Variants of a minibinder against rodent CD209 antigen-like protein 2

The starting design is a 70-residue minibinder with three helices, the second and third of which lie against rodent CD209 antigen-like protein 2. All structures and binding outcomes here come from a structure prediction model's assessment of each variant, and none is measured.

Target sequence: MHPPLRCTVCSAAGLCRPCPWDWELFQRSCYLFSRTLGSWEASASSCQALGAHLVIINSVEEQRFMKYWNVRKNQRSWIGLSDHRREGSWHWVDDSPLQLSFWKEGEPNNDGDEDCVELFMDDWNDNKCTEENFWVCEQPSAPCPGH

Starting binder sequence: MTRKEFIKKFPQELVREFFEDLYAMEDQLEKEEGPEVLAYFKEQLEELQKEALEDYKEMLKEEKKKGKKR

In silico complex, binder last:
Amino acid sequence: MHPPLRCTVCSAAGLCRPCPWDWELFQRSCYLFSRTLGSWEASASSCQALGAHLVIINSVEEQRFMKYWNVRKNQRSWIGLSDHRREGSWHWVDDSPLQLSFWKEGEPNNDGDEDCVELFMDDWNDNKCTEENFWVCEQPSAPCPGH
Amino acid sequence: MTRKEFIKKFPQELVREFFEDLYAMEDQLEKEEGPEVLAYFKEQLEELQKEALEDYKEMLKEEKKKGKKR
């Protein structure tokens, strides 16, 4: 069983933490940038084990936030987008369909079985789900009393 | 240091845009959230500002080393 999104033991009585330690707050979400590598499925499971999911990118501002971190760390990172469940149909891990996209020029090419999506430098690229990448988890920030 | 002074330290447009988004978020939180969420975000913002300055200093040191190696 995962602990709740906010840690009441980690703060003074009555203090609210919208995100766990070492997670980054942006808008209404908390983000964890992994320090280890994994396949897309292992990465998704790792986020789920923390009570989160692989990141879902729904806005220009959110993509810019991800891009900053990706460029700063010079990493490739899995995001929560794939088409391996319904070939040719990109869906986020919450089963919502892809609407706003940030594909790298020429992508997705879906060459072979490149059914999973990574952040690569500025943009999205499709890749084999078995490749080992860093990953980004997302969960809703905790509401705080008095808001 | 003012927000404008901080942002002007960086030649990279991505870094400037990132912090402009964070400043807009800080303003929104001040209007719409309680003091605890705002305080949490201000601490995060201060840490990100320190990290950005450290990253930029390291980048400049590496450029100096590459020039001296030639």

On binder helix 2, L14, V15 and F18 gather around target Y68, E17 and D21 meet target R64, and L22 and M25 cover target F26. On helix 3, E36, V37 and Y40 rest on target loops bearing C16, P18 and C144. Further along, binder Q44 hydrogen-bonds to the backbone of target L25, binder L48 touches target W69, and binder E51 and D55 pair with target R72.

Next to the starting design, the Q44Y mutant is predicted to bind the target far worse. Binder Q44 lies against target E24 and L25 and bonds to the L25 backbone, whereas the mutant cannot be placed reliably. A bulky ring is probably unable to reproduce the fit and hydrogen-bond geometry of the slender amide.

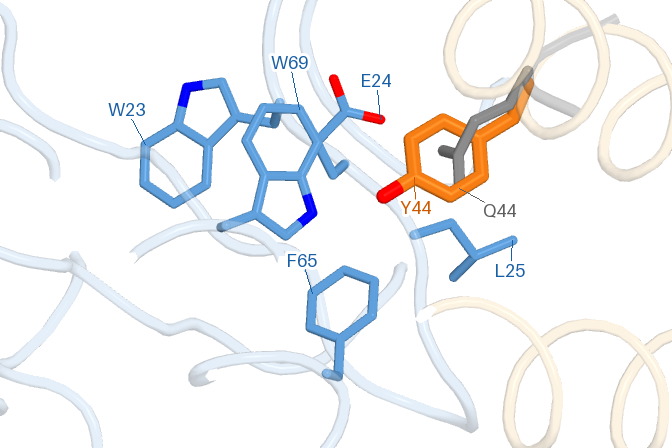
Q44Y overlaid on the earlier pose near target E24, L25 and W69, with the old side chain gray, the new one orange and target residues blue. Each close-up shows one of several predicted models, with close polar atoms joined by dashes; the text counts only contacts that most of the models share.

E17W is modelled as strongly unfavorable for binding. Binder E17, on helix 2, rests against target R64, and with tryptophan there the model finds no dependable arrangement of the complex. An acidic side chain plausibly suits this basic patch better than a large neutral ring.

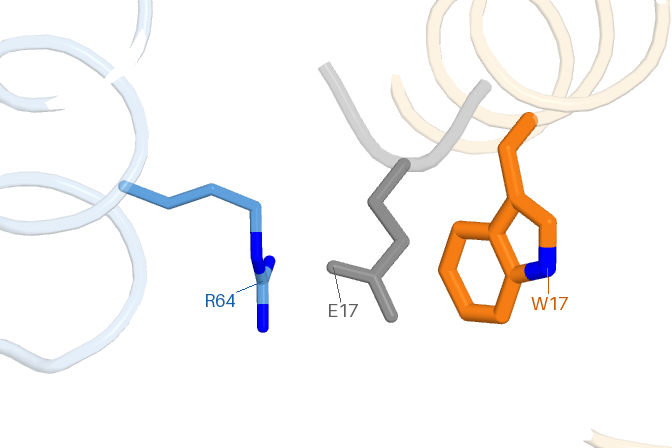
E17W overlaid on the earlier pose beside target R64.

For the mutant combining G34D and E47R, predicted binding deteriorates sharply. Binder G34, in the loop before helix 3, only grazes target G146, and binder E47 has no lasting partner. The mutant's placement is uncertain, and this comparison alone cannot separate the two changes.

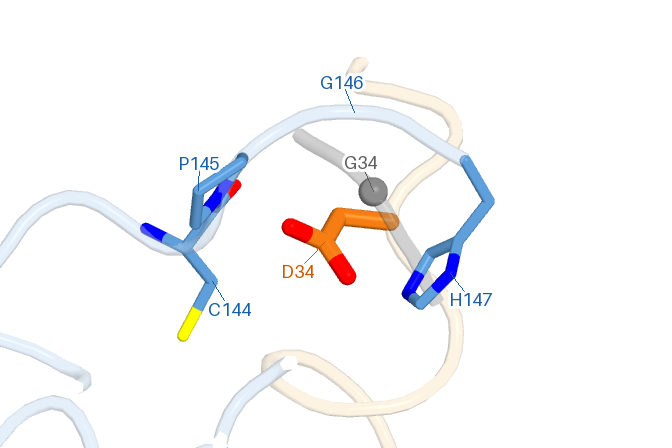
G34D with target C144, P145, G146 and H147.

Per the model, K8D with G34D greatly impairs recognition of the target. Binder K8, on helix 1, makes no stable contact, and again the complex is poorly defined. Suspicion falls on the recurring G34D, since glycine allows turn geometries that other residues adopt less easily. The starting design remains the best so far.

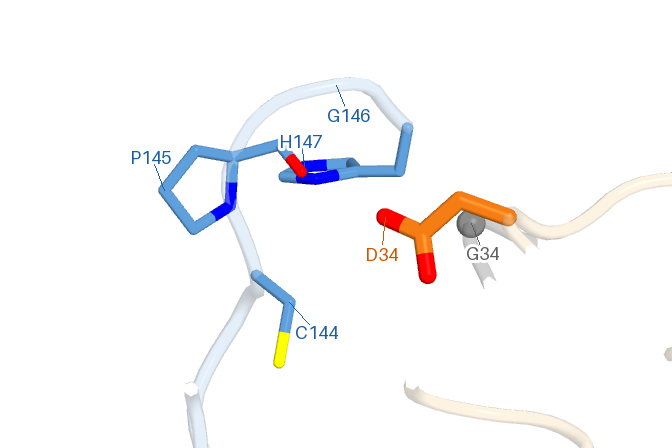
G34D overlaid on the earlier pose near target C144 through H147.

Compared with the starting design, the mutant with E47R alone is predicted to bind far better. Where the glutamate on helix 3 has no steady partner, arginine forms a salt bridge with target E24. The gain may reflect both the new contact and the removal of a like charge near E24. Elsewhere, binder D21 gains contact with target F26, and binder E36 loses its packing against target C16. E47R is carried forward, and its effect further implicates G34D in the earlier pairing.

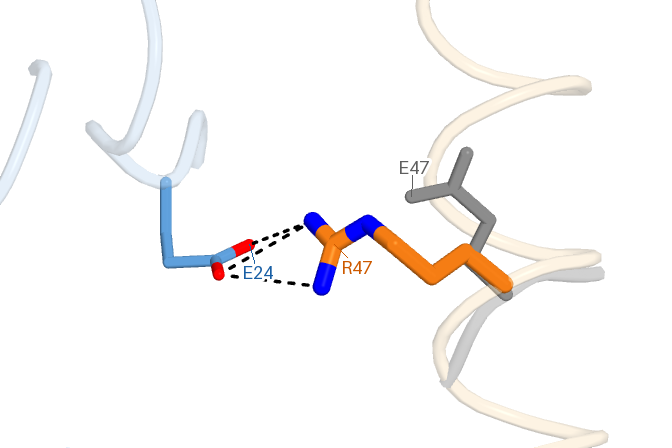
E47R with target E24.

M25Q with E36Y is computed to be strongly unfavorable relative to the E47R design. Glutamine at binder position 25 keeps target F26 and Q27 and adds a hydrogen bond to the Q27 backbone, but gives up target L25. Tyrosine at binder position 36 trades a contact with target L5 for L15, C16 and C144. Lost nonpolar cover of L25 may outweigh these additions, although either change could be responsible.

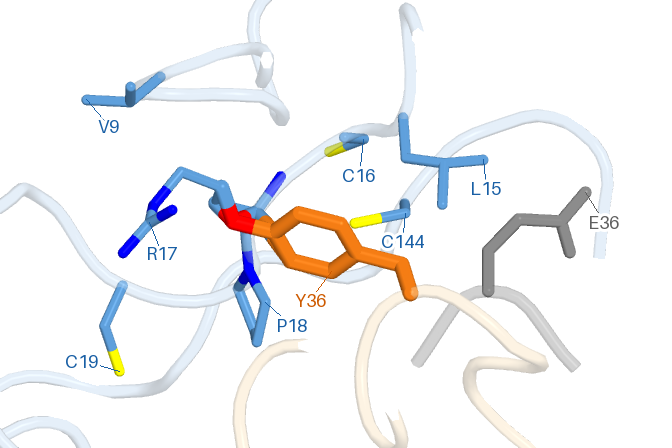
E36Y with target L15, C16, P18 and C144.

For the L48P mutant, binding is expected to weaken greatly. Binder L48 leans on target W69, while proline holds no steady contact. The binder also shifts, and its E51 no longer packs against target R72. Proline lacks the backbone NH needed within a helix, so it probably distorts helix 3 besides removing a hydrophobic contact.

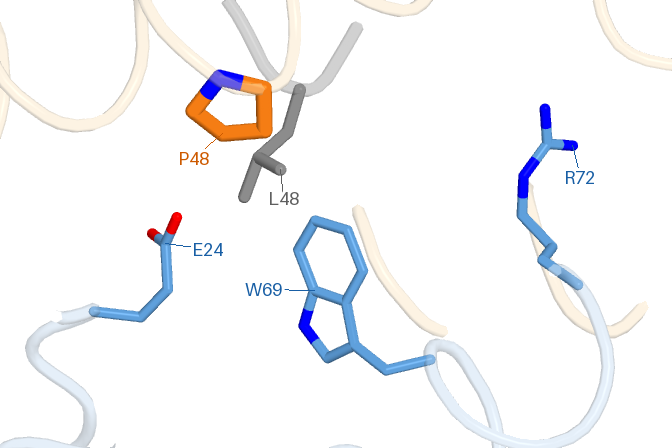
L48P with target E24, W69 and R72.

According to the model, P35D severely impairs recognition. Binder P35 has no persistent target contact, yet the mutant lacks a reliable binding position, so contacts do not explain the loss. At the start of helix 3, proline may help fix the adjoining turn.

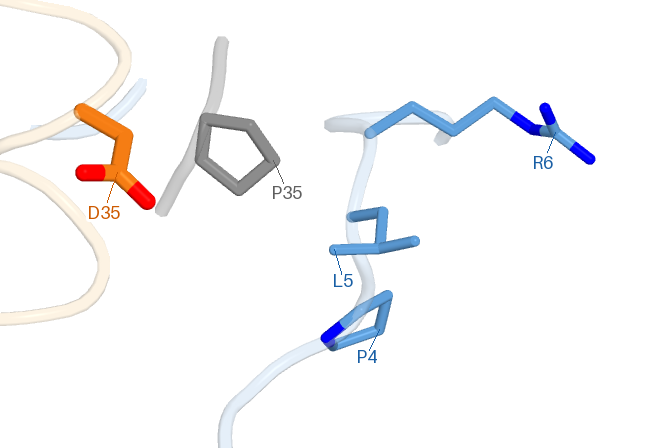
P35D overlaid on the earlier pose near target P4, L5 and R6.

Next to the best design so far, the F18N mutant is predicted to bind far worse. The ring of binder F18 nestles against target F65 and Y68, and with asparagine the docking becomes uncertain. A short polar amide is presumably a poor match for this aromatic surface.

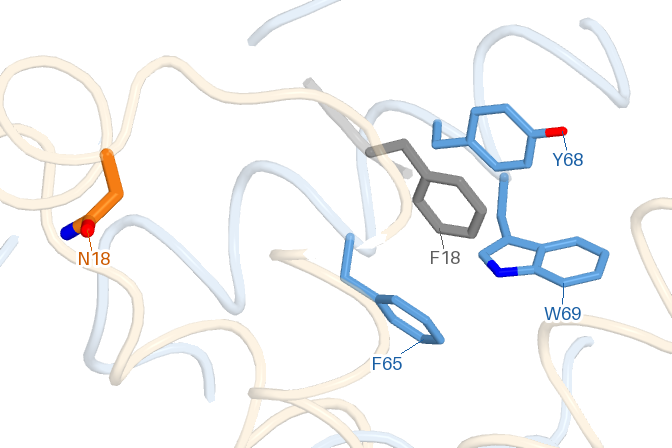
F18N overlaid on the earlier pose near target F65, Y68 and W69.

F18Y is also strongly unfavorable in the prediction. Tyrosine retains the ring that meets target F65 and Y68, but no trustworthy pose results. The site may have neither room nor a hydrogen-bond partner for the added hydroxyl. Both replacements suggest that binder position 18 needs a closely fitting, nonpolar side chain.

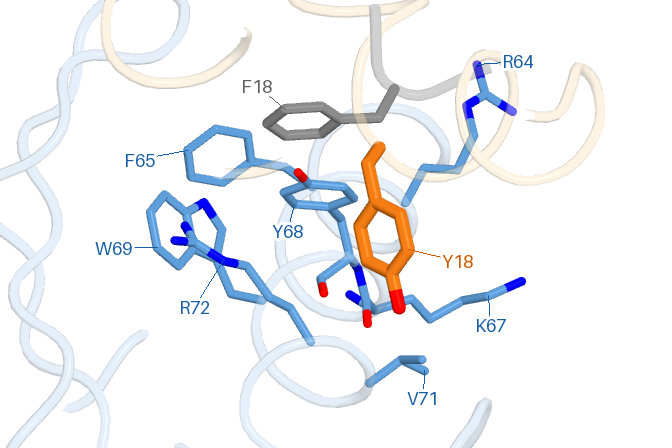
F18Y overlaid on the earlier pose near target F65, Y68, W69 and R72.

For the mutant with L14M and R47L, modelled binding deteriorates. Methionine at binder position 14 touches target K67, Y68 and V71, just as leucine does. Leucine at position 47 loses the salt bridge to target E24 and gains nothing in return, making it the likelier cause, though the two changes are not separated.

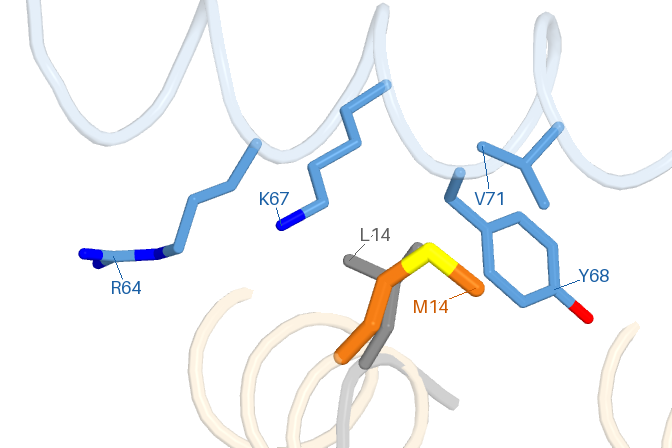
L14M with target K67, Y68 and V71.

Per the model, L14Y with V37M enhances recognition of the target. Binder Y14 keeps the contacts with target K67, Y68 and V71 while offering a broader surface. Binder V37 only brushes target C16 and P18 in the E47R design, whereas the longer methionine settles against P18 and C144. Binder F18 also gains target W69, while binder E51 loses packing against target R72. Fuller packing at either end of the interface may explain the gain, but neither change can be credited alone. Both join E47R in the best design so far.

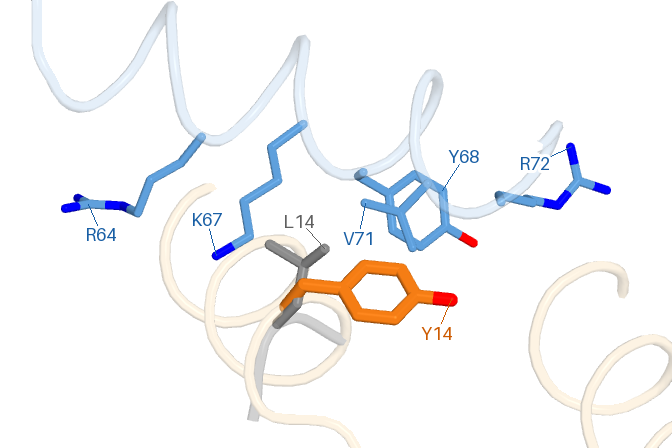
L14Y with target R64, K67, Y68, V71 and R72.

Against this updated design, the mutant with E17D and G34Y is predicted to bind far worse. Binder E17 contacts target R64, binder G34 has no steady partner, and the mutant's position cannot be resolved with confidence. Aspartate keeps the charge but shortens the reach, while tyrosine may strain the glycine turn. Either could account for the loss.

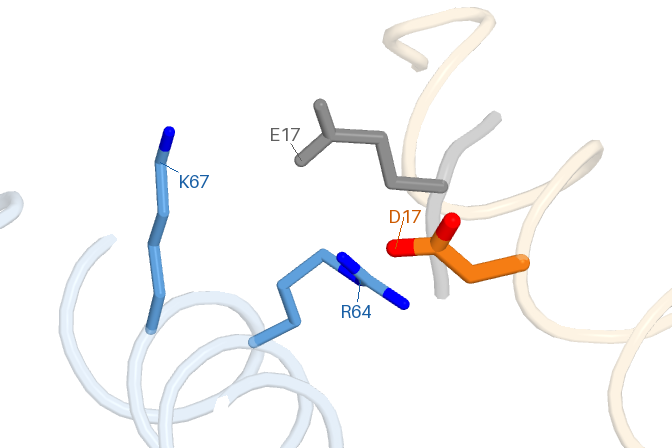
E17D overlaid on the earlier pose near target R64 and K67.

M59L has essentially no effect on computed binding. Neither side chain engages the target from this site late in binder helix 3, which is consistent with tolerance of a conservative swap. M59 is retained.

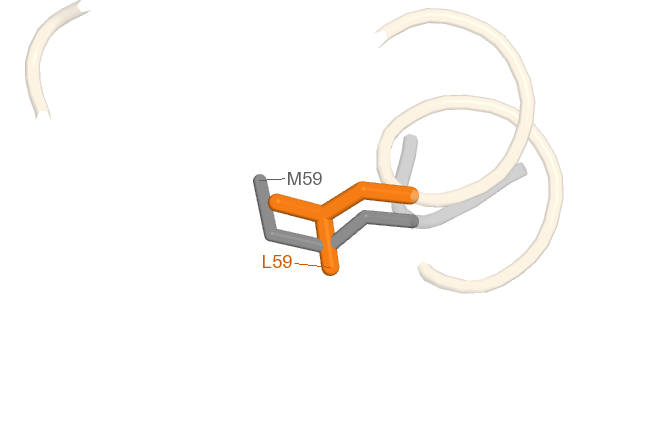
M59L, with no target residue near enough to be drawn.

For the mutant with V15Y and F19V, predicted binding falls steeply. Binder position 15 still touches target Y68, but position 19 loses its glancing contact with that ring. Binder Y14 comes away from target K67 and Y68, and binder F18 from target W69. New contacts from binder D21 to target E61 and from binder E32 to target R28 do not compensate. Together the changes appear to unsettle the aromatic cluster.

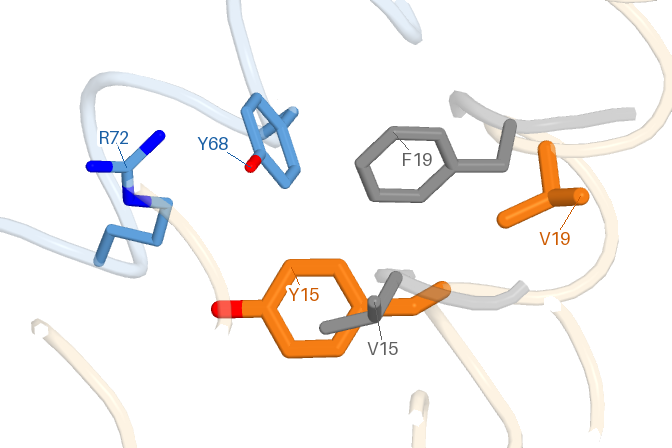
V15Y and F19V with target Y68 and R72.

The model suggests that R47Y leaves recognition about intact. The salt bridge to target E24 disappears, and the tyrosine lies against target P4 instead. A positive charge therefore seems dispensable at binder position 47 when another contact replaces it. The best design so far keeps R47.

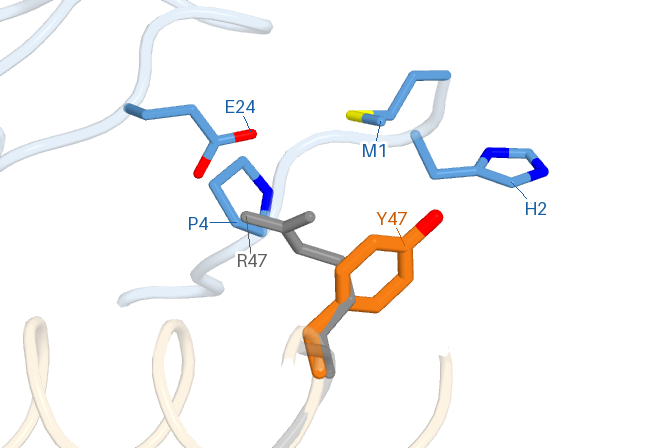
R47Y with target M1, H2, P4 and E24.

Next to the best design so far, the mutant with M37L and R47K is predicted to bind about equally well. Binder L37 retains target P18 and C144 and adds C16, while binder K47 preserves the salt bridge to target E24. Binder E17 also gains a salt bridge with target K67. Both changes conserve the local chemistry, and neither is carried forward.

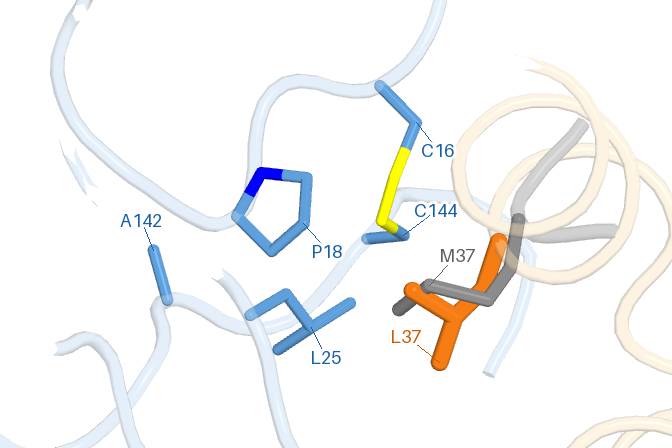
M37L with target C16, P18 and C144.

E5K with M37L has no appreciable effect in the prediction. Binder position 5, on helix 1, holds no target contact with either charge, and binder L37 again meets target C16, P18 and C144. Leucine appears to serve this nonpolar patch about as well as methionine, and the design stays unchanged.

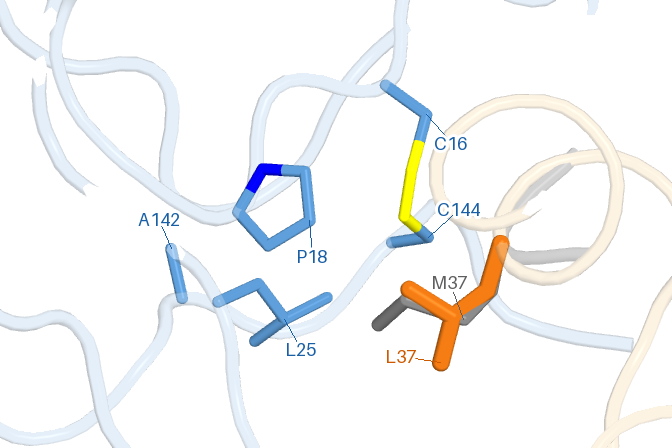
M37L with target C16, P18, L25, A142 and C144.

For the mutant with M25I and R47A, binding is expected to deteriorate. Binder I25 keeps target F26 and Q27 but misses target L25, and alanine cannot pair with target E24. Binder F18 loses target W69 and binder D21 loses target F26, although binder F19 now rests on target Y68. Each change removes a contact, so the loss cannot be assigned to just one, and neither is kept.

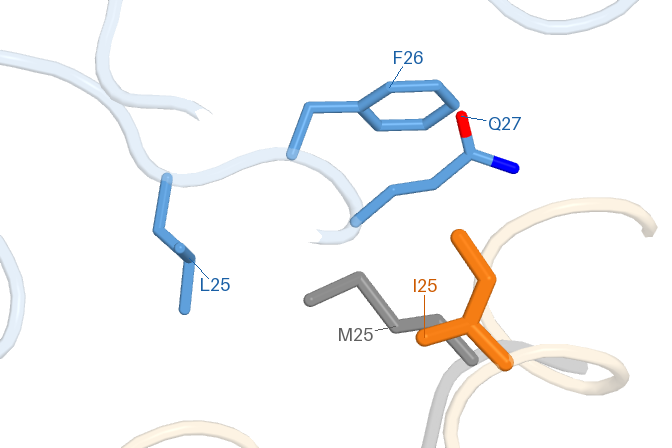
M25I with target L25, F26 and Q27.

The best design overall carries L14Y, V37M and E47R. It has a confidently modelled interface and is predicted to bind far better than the starting design.

Final binder sequence: MTRKEFIKKFPQEYVREFFEDLYAMEDQLEKEEGPEMLAYFKEQLERLQKEALEDYKEMLKEEKKKGKKR

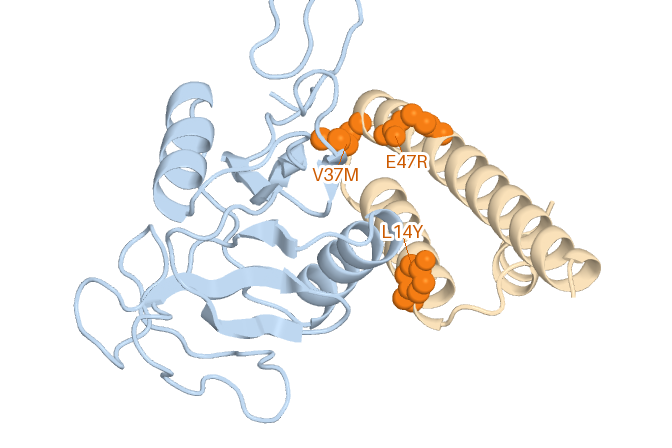
The final complex, with the target pale blue, the binder pale orange and side chains that differ from the start as orange spheres.

For this target, the predictions favor a hydrophobic binder face edged with complementary charges. On helix 2, they favor phenylalanine at 18 against target F65, Y68 and W69, supported by binder Y14 and V15, with binder L22 on target F26 and a methionine at 25 that reaches target L25. On helix 3, they favor methionine or leucine at 37 against target P18 and C144, glutamine at 44 for the target L25 backbone, and leucine at 48 against target W69. Position 47 does best with arginine or lysine paired to target E24, or tyrosine against target P4. Binder Y40 covers target R17, P18 and L25, and binder acids face target R64 (E17, D21) and R72 (E51, D55), although of these five positions only 17 is varied.

The predictions disfavor asparagine or tyrosine at binder position 18, tryptophan at 17, tyrosine at 44, glutamate at 47, proline at 48 and aspartate in place of P35. On the weaker evidence of paired changes, they also favor keeping G34, M25 and the V15 and F19 pair, and avoiding side chains at 47 that find no partner on the target.